# Fitting a nanobody to an acyl carrier protein

The surface this nanobody covers is mostly helical, with a little loop, and it mixes greasy side chains with polar and positively charged ones. It belongs to an acyl carrier protein from Actinomycetes, possibly one domain of a larger chain.

Target: MGGTLARLLADVAHVDEVPLDSHFFHDLGADSLVMAHFCARVRKRPDLPSVSMRDIYRHPTIRDLTAA

Starting nanobody: EVQLVESGGGLVQPGGSLRLSCAASGRTFDDEGLAWFRQAPGQEREFVAGISSSGGSTLYADSVRGRFTNSRDNSKNTLYLQMNSLRAEDTAVYYCAAFDIVSLEYLRDDEIAEYWGQGTLVTVSS

Modelled complex:
């Protein structure tokens, strides 16, 4: 799950990879719009649980999202 | 189950008025931004109007500014669009959309909308 989320975010953010401990806003440099697109992409995947922007702000790394 | 249900569409003459409603159910949307989009046959879906979670800030497409008024009643979980001075080019299916983000500028981006209604048809014809 974490690996799939990280690959999806890498595609949305146009980067080669997203480390599991990389902070979305401070380390990756994403903004709220990029992360909203990530959430929308996750919603389109039936094999993934939904991720809200509330989840993103409260759990700002892939590792934190998957632990929640 | 979360649902958005539009109503108020119909046939109206040019220069006429309609008021659309979008009722939300399943949960409260008082911390989410809401917007209206429309799609005419053969056209891409386009933004019409957005409103912040509090109702204090609104955003309009240039084509409707001055003619349409967006508002919301959070106690009824309902979004409204008052459409005045209607024109033939306003003919479309109108959709309401709910956004997990409340930042007003993001409400133009239909790809990030969390929930959509099924739409209500507005036909402006002489």
């Amino acid at each position: 799950m974490g690996g799939t989320l990280a690959r999806l975010l890498a595609d949305v953010a146009h980067v080669d990879e997203v480390p599991l401990d990389s902070h979305f806003f401070h380390d990756l440099g994403a903004d709220s719009l990029v992360m909203a697109h990530f959430c929308a992409r996750v919603r389109k995947r039936p094999d993934l649980p939904s991720v809200s922007m509330r989840d993103i702000y409260r759990h700002p790394t892939i590792r934190d999202l998957t632990a929640a | 189950e979360v649902q958005l249900v539009e109503s108020g569409g119909g046939l109206v003459q040019p220069g006429g008025s309609l008021r659309l409603s979008c009722a939300a159910s399943g949960r409260t949307f008082d911390d989410e931004g809401l917007a209206w989009f429309r799609q005419a046959p053969g056209q891409e879906r386009e933004f019409v109007a957005g409103i912040s979670s509090s109702g204090g800030s609104t955003l309009y497409a240039d084509s409707v500014r001055g003619r349409f008024t967006n508002s919301r009643d959070n106690s009824k979980n309902t979004l409204y669009l008052q459409m005045n001075s209607l024109r033939a080019e306003d003919t479309a299916v109108y959709y309401c959309a709910a956004f997990d983000i409340v930042s007003l500028e993001y409400l133009r981006d239909d790809e990030i909308a969390e929930y959509w209604g099924q739409g209500t048809l507005v036909t402006v014809s002489s």

All structures and effects here come from prediction, and none is measured. Numbering runs sequentially along each chain, without an antibody scheme. Substitutions are always in the binder, and each candidate is built on the best design so far, the baseline.

## 1. D31M/D109I/E114R

Does D31M/D109I/E114R hurt predicted binding?

Result: Yes, it suffers. The substitutions remove acidic side chains from CDR1 (31) and CDR3 (109 and 114). Neither the start nor this candidate docks convincingly, so contacts cannot explain the drop. The start remains the baseline.

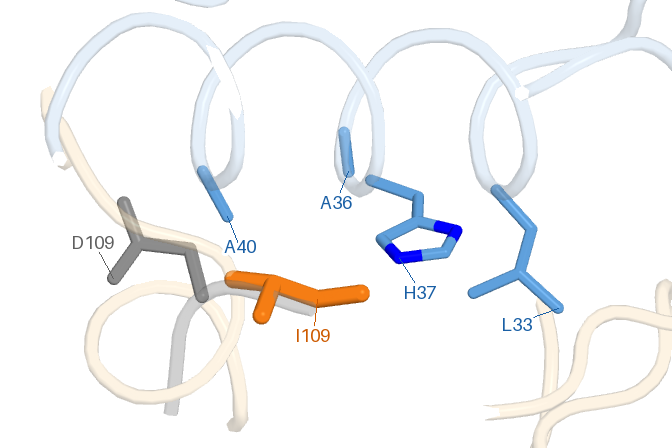
D109I near target L33, A36, H37 and A40, with the old binder laid onto the new pose (old side chain gray, new orange, target blue). Throughout, dashed lines are the polar contacts of just the one model drawn; only those that persist from model to model count as bonds in the text.

## 2. D100G

Is D100G predicted to bind better or worse than the baseline?

Result: Better, and it becomes the baseline. A credible pose appears, with G100 in CDR3 just brushing target M53. Dropping the aspartate side chain may give the loop the room or flexibility to settle against the target.

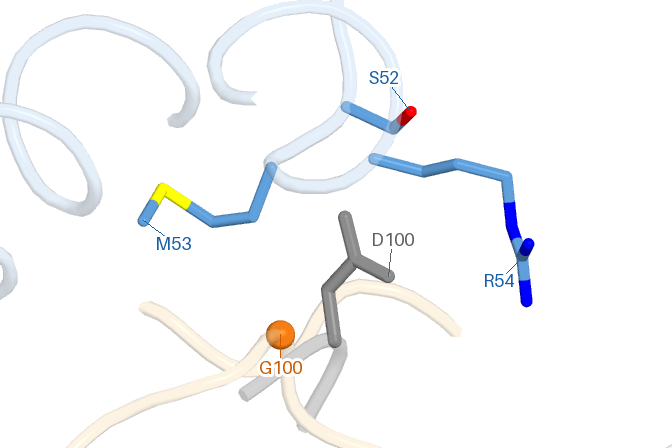
D100G with target S52, M53 and R54.

## 3. E114S

Where does E114S land relative to the baseline?

Result: Far below it in predicted binding. Binder E114 rests against target S52 and M53 and hydrogen-bonds to the M53 backbone. Serine is probably too short to do the same, and the pose becomes unreliable.

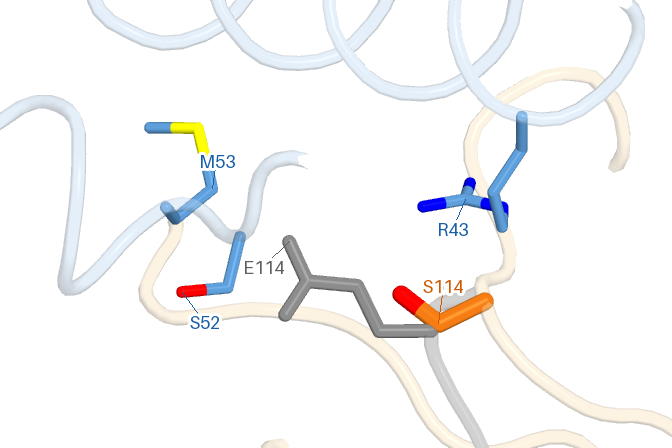
E114S with target R43, S52 and M53.

## 4. A113D

Does A113D weaken predicted binding?

Result: Yes, severely. In CDR3, A113 hydrogen-bonds to target R43 through its backbone, and with aspartate no dependable pose remains. An acid near an arginine sounds attractive, but that bond needs no side chain, and the added charge may disturb the loop.

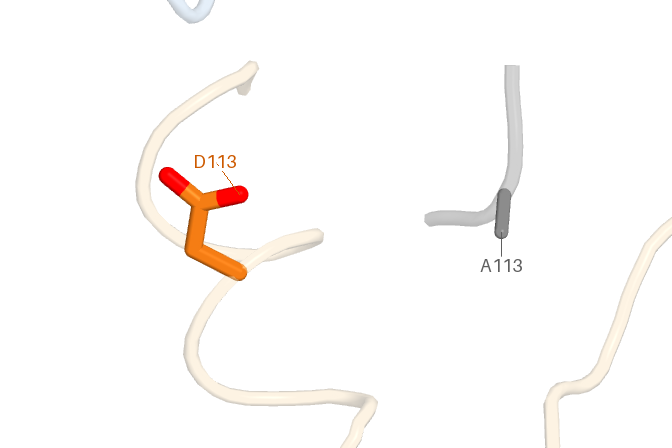
A113D laid onto the earlier pose, with no target residue close enough to draw.

## 5. G100A/D109E/E111Q

Should G100A/D109E/E111Q bind better or worse?

Result: Much worse, says the prediction, which finds no convincing pose. In the baseline, binder G100 and D109 graze target M53 and H37 respectively, while binder E111 forms a salt bridge with target K44. Neutralizing E111 or crowding position 100 could each be responsible.

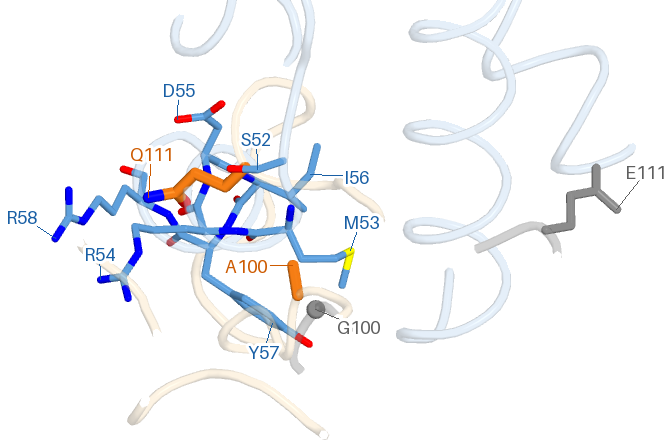
E111Q and G100A laid onto the earlier pose, with target S52 through R58.

## 6. I112L

How does I112L compare with the baseline?

Result: It lands above it in predicted binding and is kept. Both side chains pack against the target helix at A36 and H37, and the gain comes despite a lost salt bridge between binder E32 and target R54. Leucine branches farther from the backbone and may fit better, though the contacts alone do not show why.

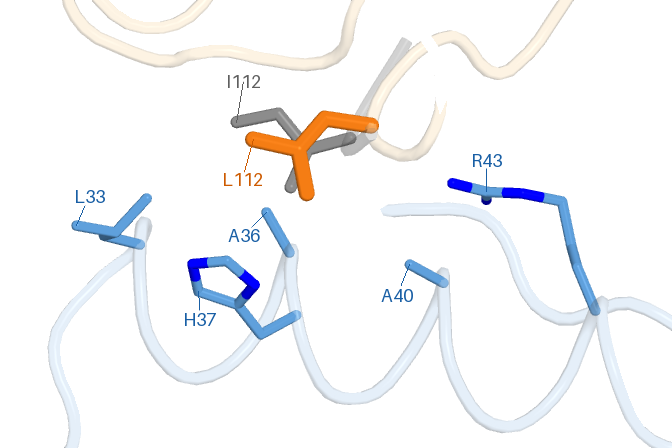
I112L with target L33, A36, H37, A40 and R43.

## 7. I101L

Is I101L a setback for predicted binding?

Result: Yes, and the baseline keeps isoleucine. Either side chain at this CDR3 position leans on target Y57, so the contacts leave the loss unexplained. The swap that helps at 112 does not transfer here.

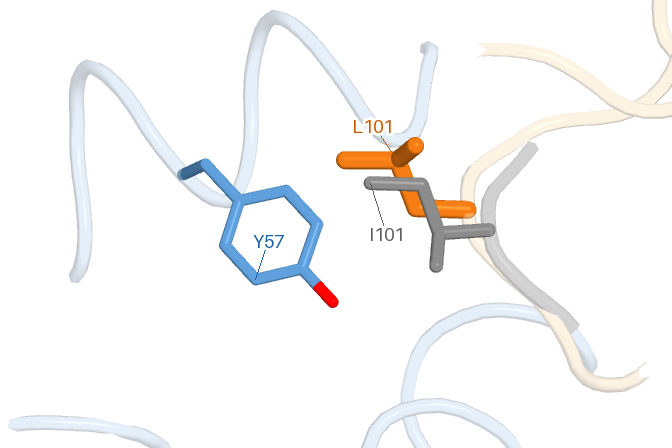
I101L with target Y57.

## 8. E111W

Does E111W raise or lower predicted binding?

Result: It lowers it. Tryptophan keeps the backbone hydrogen bond to target R43 and adds packing on target H37 and A40. However, the salt bridge to target K44 goes, and binder L112 loses touch with H37. The big ring apparently fails to repay those losses.

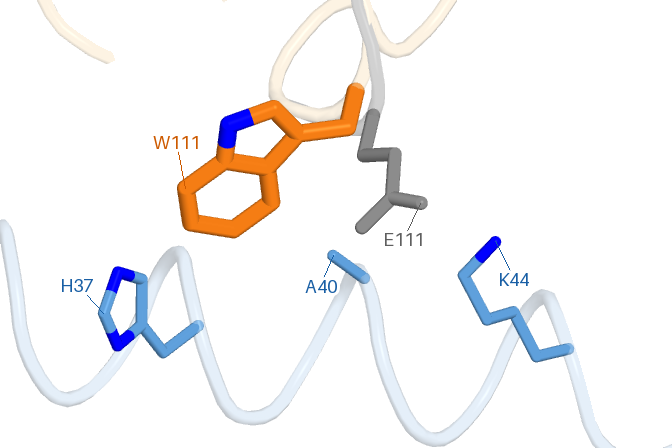
E111W with target H37, A40 and K44.

## 9. I101G/Y106N/L112N

Where does I101G/Y106N/L112N rank?

Result: Far below the baseline, with no trustworthy predicted pose. In the baseline's CDR3, I101 sits on target Y57, Y106 on target L33, and L112 on target A36 and H37. Trading them for glycine and polar asparagines likely strips away too much hydrophobic packing, though their shares cannot be separated.

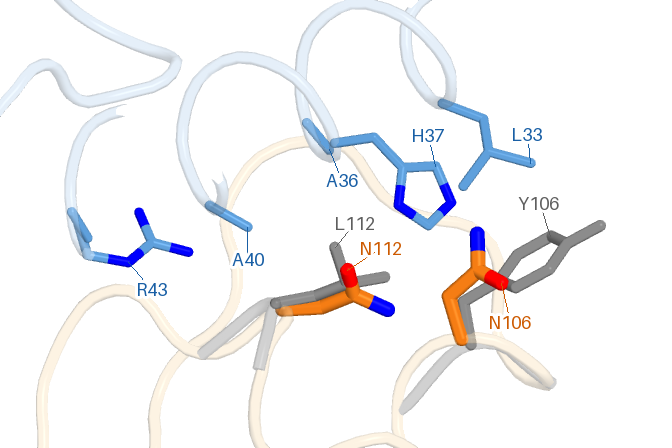
L112N and Y106N laid onto the earlier pose, with target L33, A36, H37, A40 and R43.

## 10. V102D/S103L/A113V

Does V102D/S103L/A113V cost any predicted binding?

Result: No, it helps, and all three CDR3 substitutions carry forward. L103 packs against target L33, where serine had no steady contact. D102 gives up valine's light touch on target A36, and V113 only grazes target R43, where alanine made a backbone hydrogen bond.

Elsewhere, binder I101 gains packing on target S32, and binder E111 on target K44. The new leucine contact is a plausible contributor, but no substitution is tested alone.

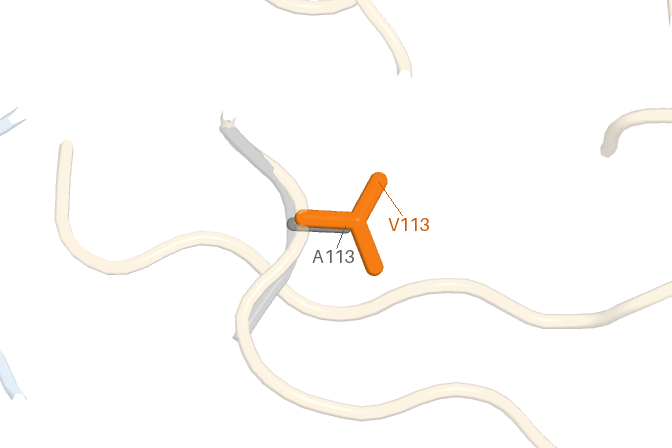
A113V, with no target residue close enough to draw.

## 11. E114K

Is E114K expected to bind better or worse?

Result: Much worse, and the pose becomes uncertain. Lysine has the length that serine lacks, but it cannot accept a hydrogen bond from the backbone of target M53 as glutamate can. It also brings positive charge to an already basic surface.

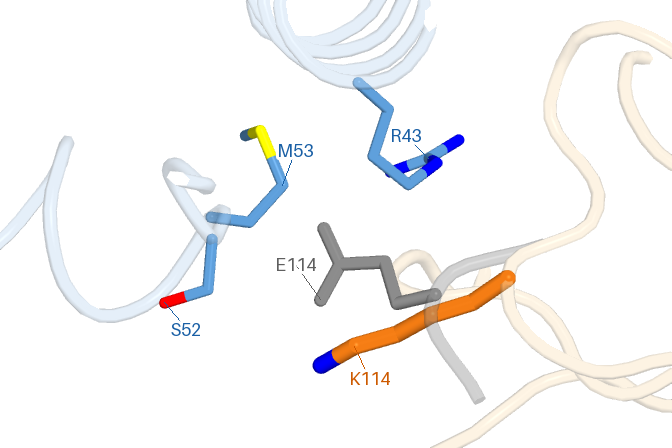
E114K with target R43, S52 and M53.

## 12. L112F

Where does L112F fall against the baseline?

Result: Below it in predicted binding. Phenylalanine keeps leucine's contacts with target A36 and H37 and reaches A40 too, but binder I101 comes off target S32. The larger ring may nudge the loop out of place, so touching more of the target is no guarantee of improvement.

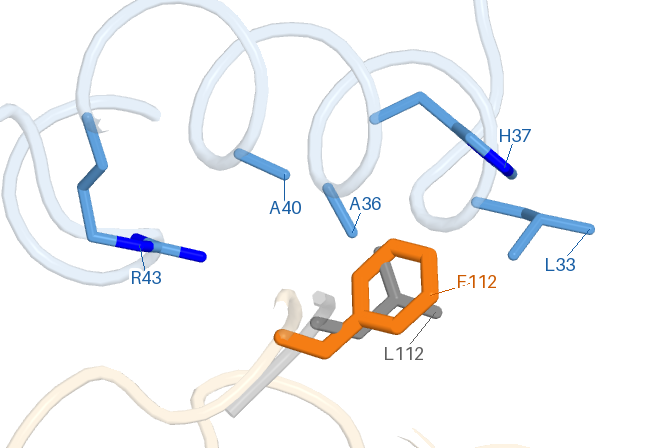
L112F with target L33, A36, H37, A40 and R43.

## 13. G100E/I101V/E114N

Does G100E/I101V/E114N harm predicted binding?

Result: Yes, badly, leaving no credible pose. It adds bulk and charge beside target M53, trims the side chain resting on target S32, and shortens the one that bonds to the M53 backbone. The losses with serine and lysine make position 114 a suspect, though hardly the only one.

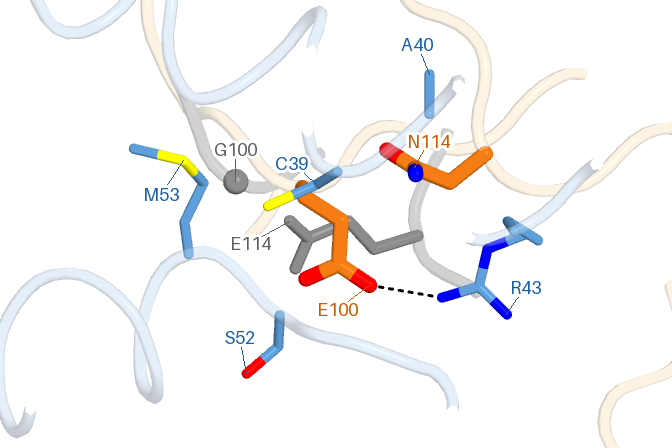
E114N and G100E with target C39, A40, R43, S52 and M53.

## 14. G100R/L103E/E111D

Does predicted binding improve or drop with G100R/L103E/E111D?

Result: It drops sharply, and the docking is no longer reliable. Arginine replaces the glycine next to target M53, and a charge replaces the leucine on greasy target L33. Aspartate at 111 stays negative but has less reach toward target K44. Any of these could matter.

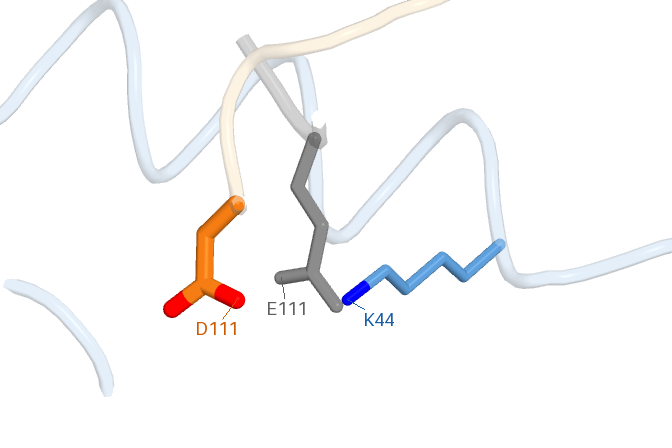
E111D with target K44.

## 15. I101V/D109N/L112I

Where does I101V/D109N/L112I stand?

Result: Far below the baseline in predicted binding, although a pose survives. Binder residue 101 moves from target S32 to M53 and Y57, while 109 still grazes target H37 and 112 still packs on A36 and H37.

The unchanged binder E111 loses its backbone bond to target R43, plus its packing and salt bridge with K44. Conservative swaps seem able to dislodge a neighbor.

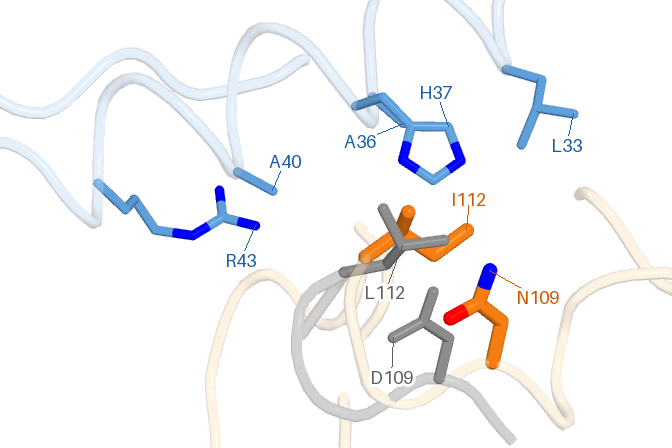
L112I and D109N with target L33, A36, H37, A40 and R43.

## 16. G100E

Does G100E damage predicted binding?

Result: Yes, heavily, and this substitution alone is enough to lose the pose. Glycine makes only faint contact with target M53, so its value probably lies in its small size or backbone freedom. That fits the poor showing of candidates carrying alanine or arginine here, and of the aspartate in the start.

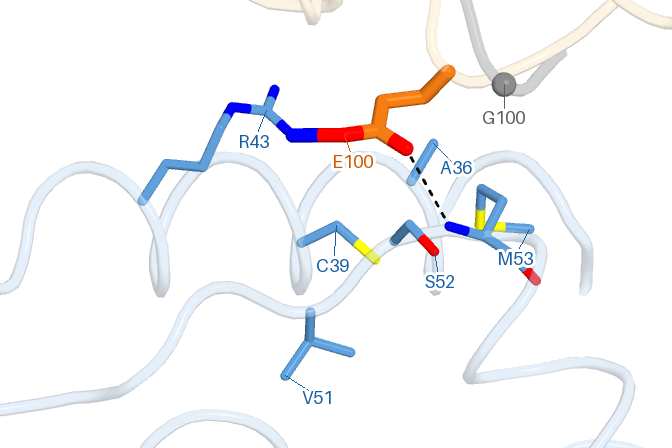
G100E with target A36, C39, R43, V51, S52 and M53.

## 17. L34M/I101L/Y106T

Is L34M/I101L/Y106T predicted to bind better or worse?

Result: Better, and all three are kept. Where isoleucine packed on target S32, L101 now spans S32, L33, A36 and M53. T106 only skims target L33, which tyrosine packed against, and position 34 in CDR1 has no lasting target contact before or after.

I101L alone lost ground in candidate 7, so its setting appears to matter. The smaller residue at 106 may make room for it, but the credit cannot be assigned.

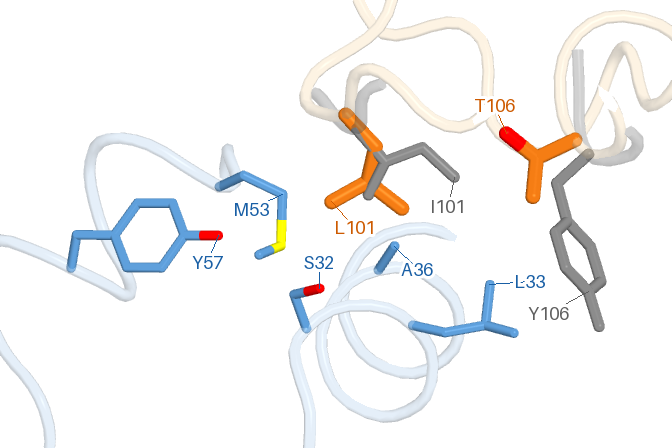
I101L and Y106T with target S32, L33, A36, M53 and Y57.

## What this target wants

The best design is candidate 17, carrying L34M/D100G/I101L/V102D/S103L/Y106T/I112L/A113V. It has a confidently modelled interface and is predicted to bind far better than the start.

Final nanobody: EVQLVESGGGLVQPGGSLRLSCAASGRTFDDEGMAWFRQAPGQEREFVAGISSSGGSTLYADSVRGRFTNSRDNSKNTLYLQMNSLRAEDTAVYYCAAFGLDLLETLRDDELVEYWGQGTLVTVSS

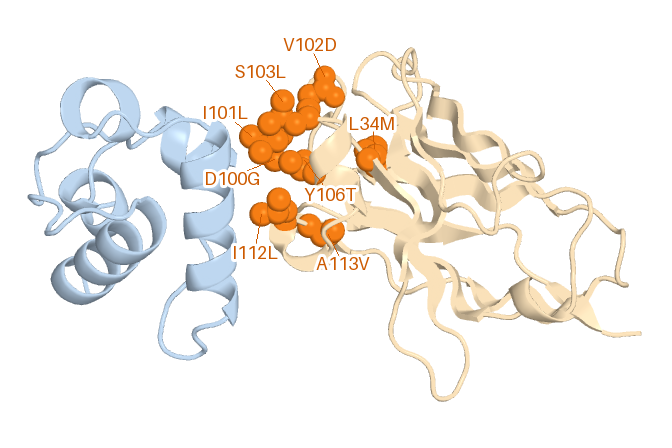
The final complex, target pale blue and binder pale orange, with side chains that differ from the start as orange spheres.

CDR3 carries most of the interface, and the predictions favor medium-sized hydrophobic side chains against the target helix. Binder L112 covers target A36 and H37, doing better than isoleucine or phenylalanine. Binder L101 bridges that helix and target M53, though it is favored only alongside the later substitutions.

Around this packing, the predictions favor glutamate at binder 111, pairing with target K44, and at 114, bonding to the target M53 backbone. The backbones of binder E111 and V113 hold target R43, and binder position 100 does best as glycine. Outside CDR3, binder R27 packs against target R54 despite their like charges, a pairing no candidate tests.

The changes to avoid, on these predictions, are adding a side chain at 100, replacing either glutamate, putting aspartate at 113, and forcing large aromatic rings into 111 or 112.